The target is a bacterial gluconokinase, an enzyme that phosphorylates gluconate.

Target sequence: MQKNIFYIMGVSGCGKSTVGKLLAEELNFPFFDGDDYHPAENLEKMASGKALTDKDRMGWLKTLNHLAQQYVDSGAVIACSALKRSYRDLLRYDLKEQSTFVYLKGSFSEIQARLEQRKGHFMPTALLKSQFDALEIPTDAITVAIEMKPEEIVAKILSSIA

Starting binder, a 93-residue minibinder: QKTFLERIMEKLRRELPSLAAEPLAQALNAALLFMELGSDDYSILKGLRRLFRILYEEARERGADPAVIESYRRIYEFFSREVAEYEAEERRQ

A model of the two together, with the target as the first chain:
């Protein structure tokens, strides 16, 4: 099986965990939430009110790549926003054709509407804009629209790799 | 009306009314920065649980003020319950 590592990417509110867990279930692969792998020092920096630098993120992303390497023969689905090409390059390092990015695509207004149903007003909107500003749209990912139901999204992903 | 973060922080203050100020600020800081990273609600709860376990252990090792150590322990337990409640809700689907 050539494609054993799946990274589910997209901005906050796009459904990375929902889609990722369903895909993992269909493939009989484990699912990993990339946010579970932040180094302790990164968490402490965040608690102090300091944003993570690119160097801090690289350590985290290399940890996720190492995790993926451990599962390259058996398979895994990993959720990670992976908004920049440089982040995706770290995640796929030495995995070449064995890894696939799945981009959960939603417009700003669609994602904003989802977040407003759960969150209210000011805070999610400002942070969502910064994520869209940071997003470098992938050209080499399986792109699926979040308007589809999660089960339909997973079916489309599976058909794209058949 | 209220964001996920606003609800969690209100619940934290309501259930733990005697927290030291620094641990409470740390919870708010970390939650905001997880949101900036694009983390979902479940990931934020798990990240906060893990953070406060680390802070509790470190404060104990350095012999910090007992009130601060106790605040870290109670916040860790609070987020542990929040994670468990979230997971139980997901199982009910």
């Amino acid at each position: 099986m050539q494609k054993n590592i799946f990274y589910i990417m997209g901005v906050s509110g796009c459904g990375k965990s929902t889609v990722g867990k369903l895909l993992a279930e269909e493939l009989n692969f484990p699912f990993f939430d990339g946010d579970d792998y932040h180094p302790a020092e990164n968490l402490e920096k965040m608690a102090s009110g300091k944003a993570l630098t690119d160097k801090d993120r690289m350590g985290w992303l290399k940890t996720l790549n190492h995790l993926a390497q451990q599962y390259v023969d058996s398979g895994a689905v990993i959720a990670c926003s992976a908004l920049k090409r440089s982040y995706r390059d770290l995640l796929r390092y030495d995995l070449k054709e064995q890894s696939t990015f799945v981009y959960l695509k939603g417009s700003f207004s669609e994602i904003q509407a989802r977040l407003e149903q759960r969150k209210g007003h000011f805070m999610p909107t400002a942070l969502l804009k910064s994520q869209f500003d940071a997003l470098e749209i992938p050209t080499d990912a399986i792109t699926v629209a979040i308007e589809m139901k999660p089960e339909e999204i997973v079916a489309k992903i599976l058909s794209s790799i058949a | 009306q209220k964001t996920f973060l606003e609800r969690i922080m209100e619940k934290l203050r309501r259930e733990l009314p005697s927290l030291a100020a620094e641990p409470l600020a740390q919870a708010l800081n970390a939650a905001l920065l997880f949101m900036e990273l694009g983390s979902d609600d479940y990931s934020i709860l798990k990240g906060l649980r893990r953070l406060f376990r680390i802070l509790y252990e470190e404060a104990r090792e350095r012999g910090a003020d007992p009130a601060v150590i106790e605040s870290y322990r109670r916040i860790y337990e609070f987020f542990s319950r929040e994670v468990a409640e979230y997971e139980a809700e997901e199982r009910r689907q």

The site includes an acidic cluster (target D33, D35 and D36), a helical stretch and loop running from A40 to R57, and the region from G120 to Q131. The binder approaches mainly with its second and third helices.

All structures and outcomes here are computed by a model, and none is measured in an experiment. Each round mutates the working design, the best binder so far, and is compared with it. Mutations always belong to the binder.

## Round 1: K2R and L51D

Problem: Loop residue K2 grazes target R118, K119 and G120, while L51, in helix 3, rests against target L43, E44 and A47. Should we expect K2R with L51D to bind worse than the working design?

Solution: Yes, far worse, and the model cannot place the variant reliably. Aspartate probably suits neither the nonpolar patch nor the negative charge of target E44, though K2R may contribute.

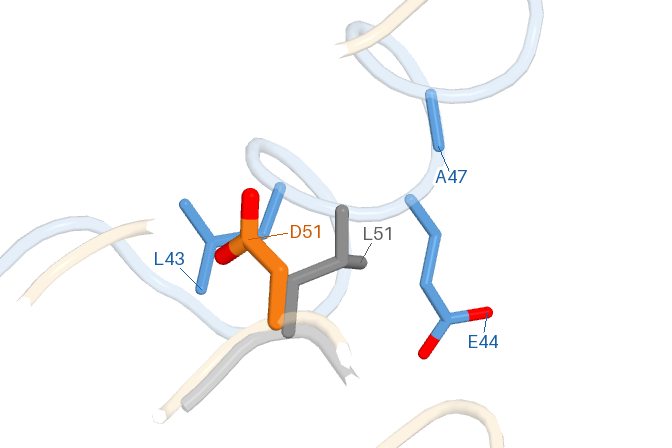
L51D overlaid on the earlier pose near target L43, E44 and A47, with the old side chain gray, the new one orange and target residues blue. These views use one predicted model apiece and draw its polar contacts as dashes; only those that persist from model to model count as bonds in the text.

## Round 2: D40S, K46L and E58D

Problem: Loop residue D40 skims target S12, G13, K16 and S17. In helix 3, K46 forms salt bridges with target D33 and D36, and E58 lies near the similarly charged target E44. Would D40S, K46L and E58D be predicted to bind better or worse?

Solution: Far worse. S40 and D58 make no lasting contact, and L46 only brushes target D36. The lost salt bridges are the likeliest cause, although no mutation is tested alone.

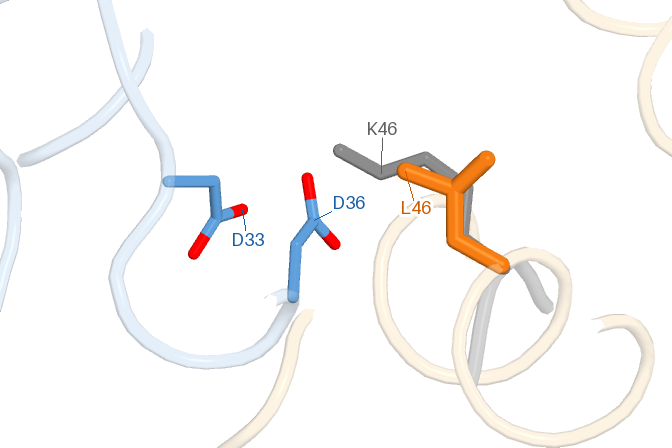
K46L beside target D33 and D36.

## Round 3: F34L and M35W

Problem: In helix 2, F34 lies against target H38, L43 and M46. M35 touches target L127, and its backbone hydrogen-bonds to target Q131. Do F34L and M35W strengthen or weaken the modelled complex?

Solution: Neither. L34 keeps the same partners, and W35 keeps its own while reaching target S12, F122 and M123. Broader contact does not guarantee a better prediction.

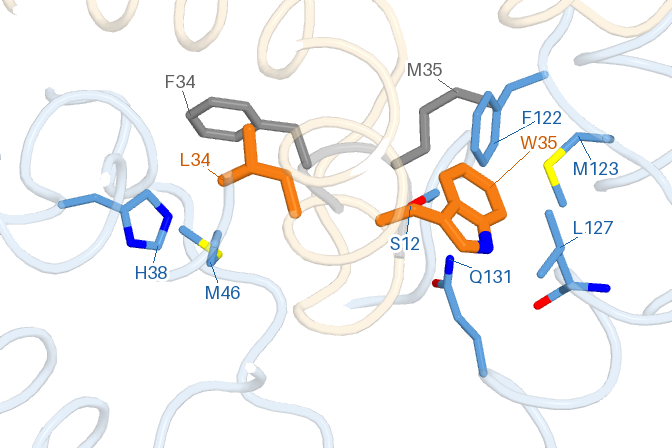
F34L and M35W among target S12, H38, M46, F122, M123, L127 and Q131.

## Round 4: G47A

Problem: G47, in helix 3, sits at the edge of contact with target L43. Is G47A predicted to harm binding?

Solution: No, it looks neutral. Binder L33 picks up target K50, but A47 still only grazes target L43, probably because a methyl group adds little reach.

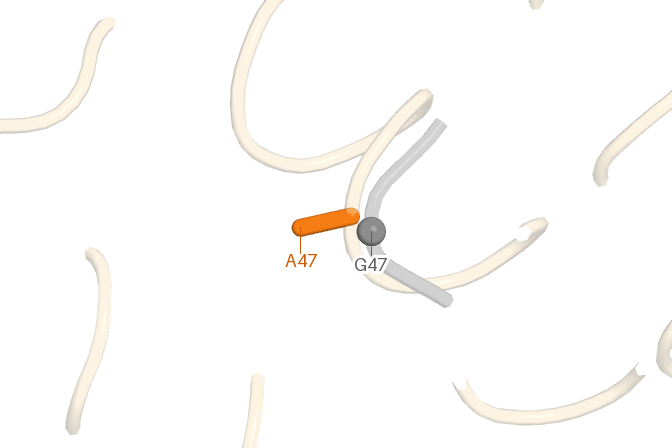
G47A, with no target residue close enough to draw.

## Round 5: K2R and L51H

Problem: K2 lightly touches target R118 to G120, and L51 covers target L43, E44 and A47. Should K2R with L51H bind worse, according to the model?

Solution: Yes, far worse, with no dependable placement. Both histidine and aspartate are more polar than leucine, suggesting that this patch favors a nonpolar partner. Both variants also carry K2R, however, so the cause stays uncertain.

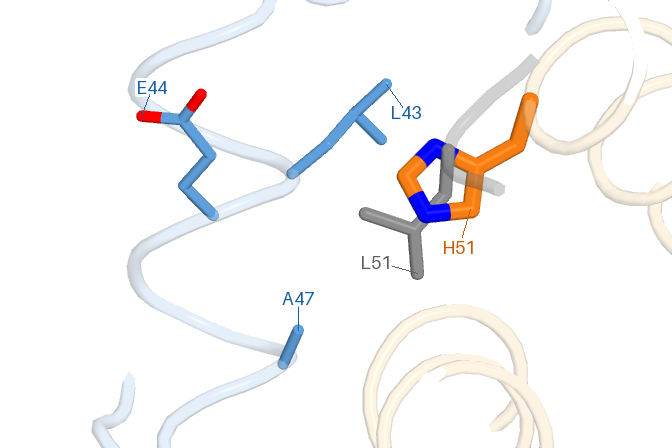
L51H near target L43, E44 and A47.

## Round 6: S39L and Y42E

Problem: S39, in the loop before helix 3, hydrogen-bonds to target D35. Y42, in that helix, brushes target K21. Is the prediction for S39L with Y42E better or worse?

Solution: Far worse, and the binder's position becomes uncertain. Leucine's side chain cannot donate the hydrogen bond, and glutamate brings negative charge toward an acidic region. Either could be responsible.

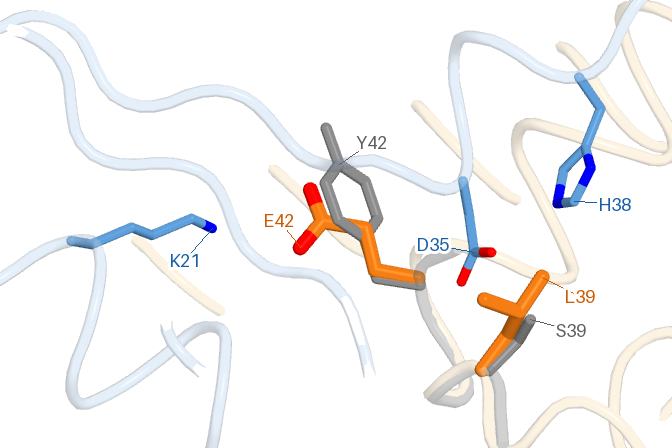
S39L and Y42E overlaid on the earlier pose near target K21, D35 and H38.

## Round 7: E36Y

Problem: E36, in helix 2, leans on target L127. Does E36Y strengthen or weaken the computed complex?

Solution: It does neither. Y36 still meets target L127, while binder M35 loses its backbone hydrogen bond to target Q131. This contact apparently accepts quite different side chains.

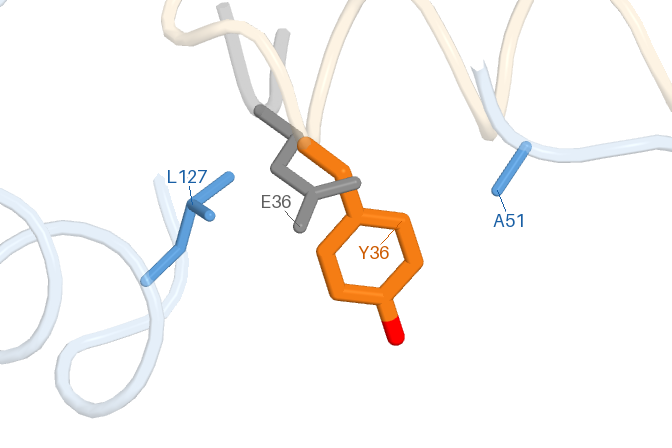
E36Y beside target A51 and L127.

## Round 8: E58N

Problem: E58, in helix 3, places its negative charge near target E44. Is E58N expected to be harmful to binding?

Solution: No, the prediction is about level. N58 removes the like-charge pairing and makes only glancing contact with target E44, so any repulsion probably costs little.

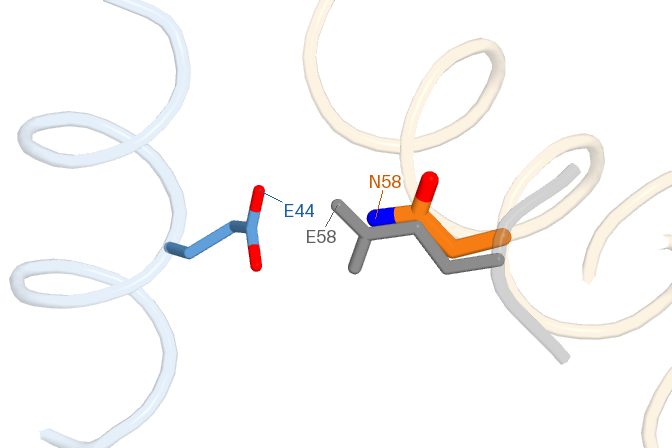
E58N near target E44.

## Round 9: E90A

Problem: E90, in helix 4, forms a salt bridge with target K21. Should we expect E90A to bind worse?

Solution: No, about the same. A90 has no persistent target contact, so the bridge appears dispensable, perhaps because water competes well for charges at an interface's edge.

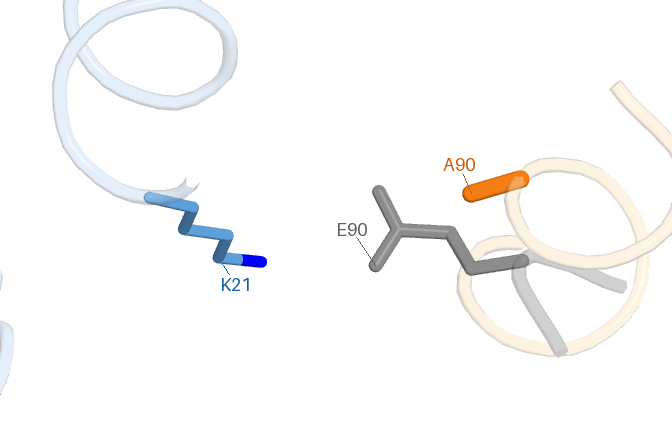
E90A near target K21.

## Round 10: L37E

Problem: L37, at the end of helix 2, nestles against target M46 and L52. Would L37E be predicted to bind better or worse?

Solution: Better, and it joins the working design. E37 gives up target M46, keeps L52 and forms a salt bridge with R57, while binder L33 gains target K50. Glutamate probably fits because its carbon stem can lie against leucine while its charged tip meets arginine.

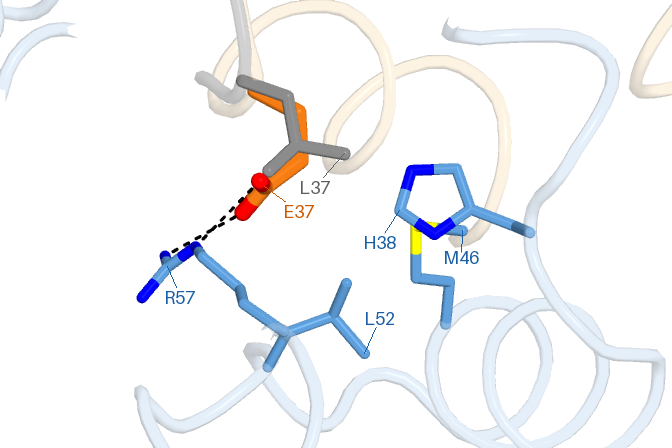
L37E among target H38, M46, L52 and R57.

## Round 11: K2T, F4V and L5W

Problem: K2 grazes target G120. In helix 1, F4 skims target G120, H121 and F122, and L5 has no regular partner. Do K2T, F4V and L5W strengthen or weaken the modelled complex?

Solution: Neither. T2 brushes target H121, V4 brushes target K119, and W5 stays out of contact. Elsewhere, binder E37 loses target L52, while the backbones of binder E37 and G38 gain hydrogen bonds to target S81 and K16. This end of the binder seems tolerant.

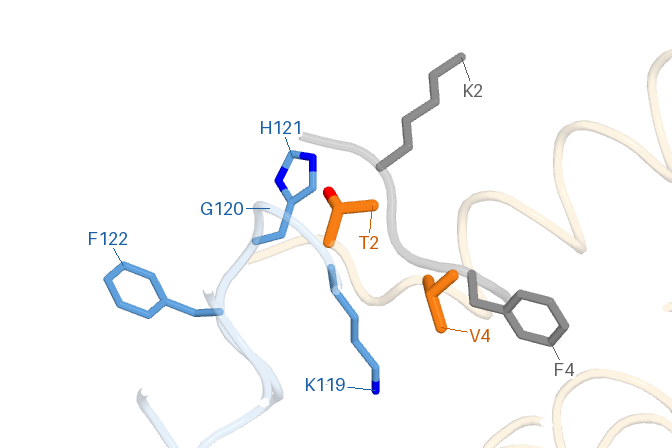
K2T and F4V near target K119, G120, H121 and F122.

## Round 12: F34M and E36A

Problem: In helix 2, F34 now contacts target L43 and M46, and E36 contacts target L127. Are F34M and E36A likely to harm predicted binding?

Solution: No, they improve it, and both enter the working design. M34 retains only target M46, and A36 still touches target L127. These contacts do not explain the gain, and neither mutation can be credited separately.

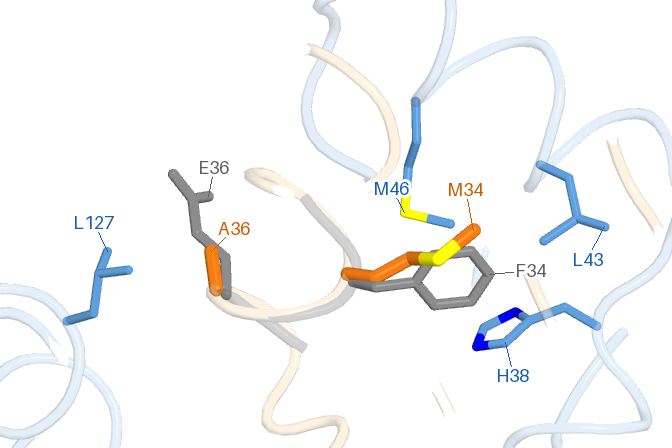
F34M and E36A with target H38, L43, M46 and L127.

## Round 13: M34Q, S43Q and E58R

Problem: M34, in helix 2, rests on target M46. In helix 3, S43 hydrogen-bonds to target D33 and touches D35, while E58 remains near target E44. Should M34Q, S43Q and E58R together give worse predicted binding?

Solution: Yes, worse. Q34 and Q43 keep the old contacts and R58 gains a salt bridge with target E44, although binder F4 loses touch with target H121. Added polarity at 34 or added bulk at 43 might outweigh the new bridge, but the contacts give no clear answer.

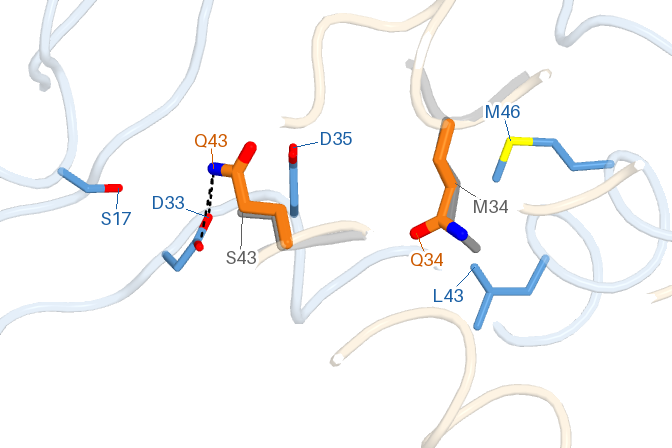
M34Q and S43Q among target S17, D33, D35, L43 and M46.

## Round 14: E37R, Y42F and R50M

Problem: E37, in helix 2, touches target L52 and pairs with R57. In helix 3, Y42 grazes target K21, and R50 lies along target L43 while hydrogen-bonding to the backbone of target H38. Would E37R, Y42F and R50M be expected to bind better or worse?

Solution: Far worse, and the model settles on no trustworthy arrangement. R37 would face another positive charge at target R57, and M50 cannot supply arginine's hydrogen bond. Both are plausible causes, and Y42F cannot be excluded.

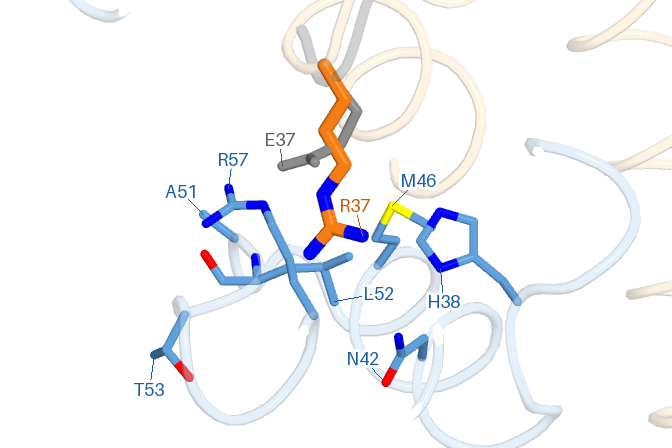
E37R overlaid on the earlier pose near target M46, L52 and R57.

## Round 15: L5T, K46R and G47M

Problem: L5, in helix 1, has no stable target contact. In helix 3, K46 bridges to target D33 and D36, and G47 scarcely reaches target L43. Do L5T, K46R and G47M strengthen or weaken the predicted complex?

Solution: They strengthen it, and all three join the working design. R46 preserves the salt bridges, M47 settles against target D35 and L43, and T5 stays uninvolved. Binder Q1 gains target F122 as binder F4 loses target H121. Methionine may fill space that alanine could not, though the gain belongs to the group.

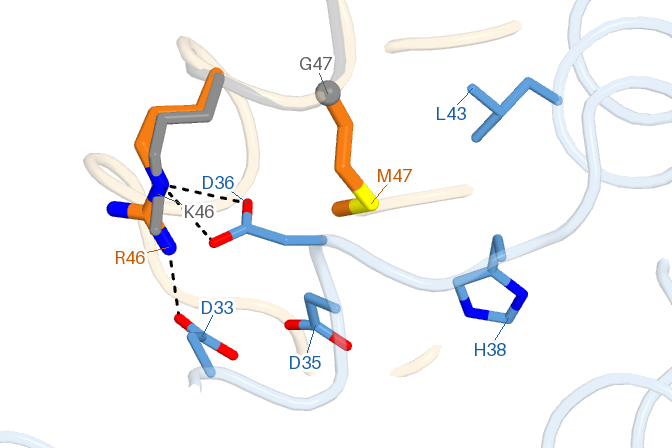
K46R and G47M with target D33, D35, D36, H38 and L43.

## Round 16: Q1L

Problem: Q1, at the binder's N-terminus, lies against target F122. Is Q1L predicted to be harmful?

Solution: No, it appears neutral. L1 touches the same ring, and a flexible chain end may gain little from being more hydrophobic.

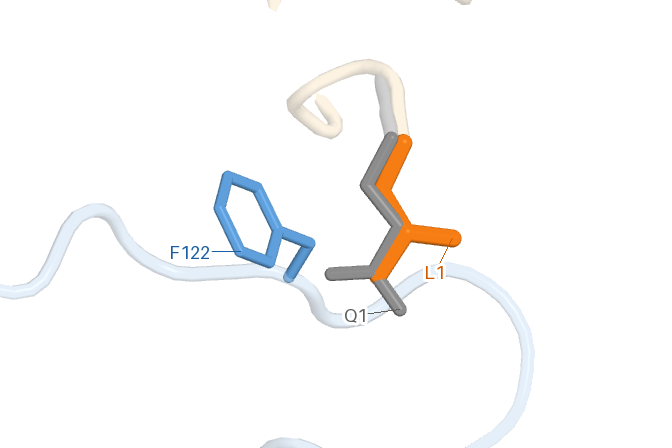
Q1L beside target F122.

## Round 17: S43Y and I54V

Problem: In helix 3, S43 hydrogen-bonds to target D33 and touches D35, and I54 contacts target A40. Should we expect S43Y with I54V to bind worse?

Solution: Yes, far worse, with no convincing placement. Tyrosine may be too large for serine's space, consistent with the decline in the glutamine-containing variant, but the shorter valine could also matter.

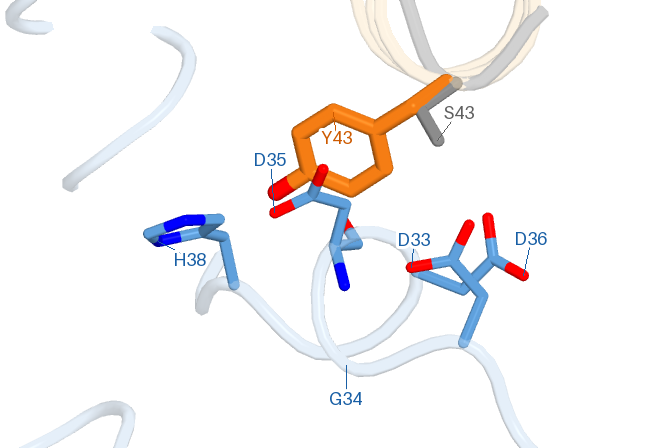
S43Y overlaid on the earlier pose near target D33, G34, D35, D36 and H38.

## What this target wants

The best design comes from round 15 and carries L5T, F34M, E36A, L37E, K46R and G47M. It is predicted to bind far better than the start, with a confidently modelled interface.

Final sequence: QKTFTERIMEKLRRELPSLAAEPLAQALNAALLMMAEGSDDYSILRMLRRLFRILYEEARERGADPAVIESYRRIYEFFSREVAEYEAEERRQ

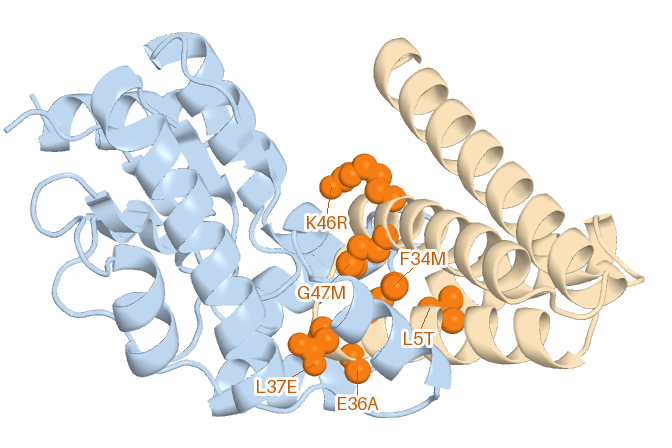
The whole final complex, with the target pale blue, the binder pale orange and side chains that differ from the start as orange spheres.

The predictions favor glutamate at binder position 37, opposite target R57, the only gain traced to a single mutation. At the target's acidic cluster, they favor a positive side chain at binder 46 and small hydrogen-bonding serines at 39 and 43. Around target L43, M46 and A47, they favor nonpolar residues at binder 34, 47 and 51, with arginine at 50 reaching the target backbone. These preferences rest on grouped mutations and are less certain.

The binder's N-terminus and positions 36, 58 and 90 tolerate some change without a predicted penalty. The changes to avoid, judging from the variants that decline, are a positive charge at 37, bulk at 39 or 43, a polar residue at 51, and loss of the basic side chains at 46 and 50.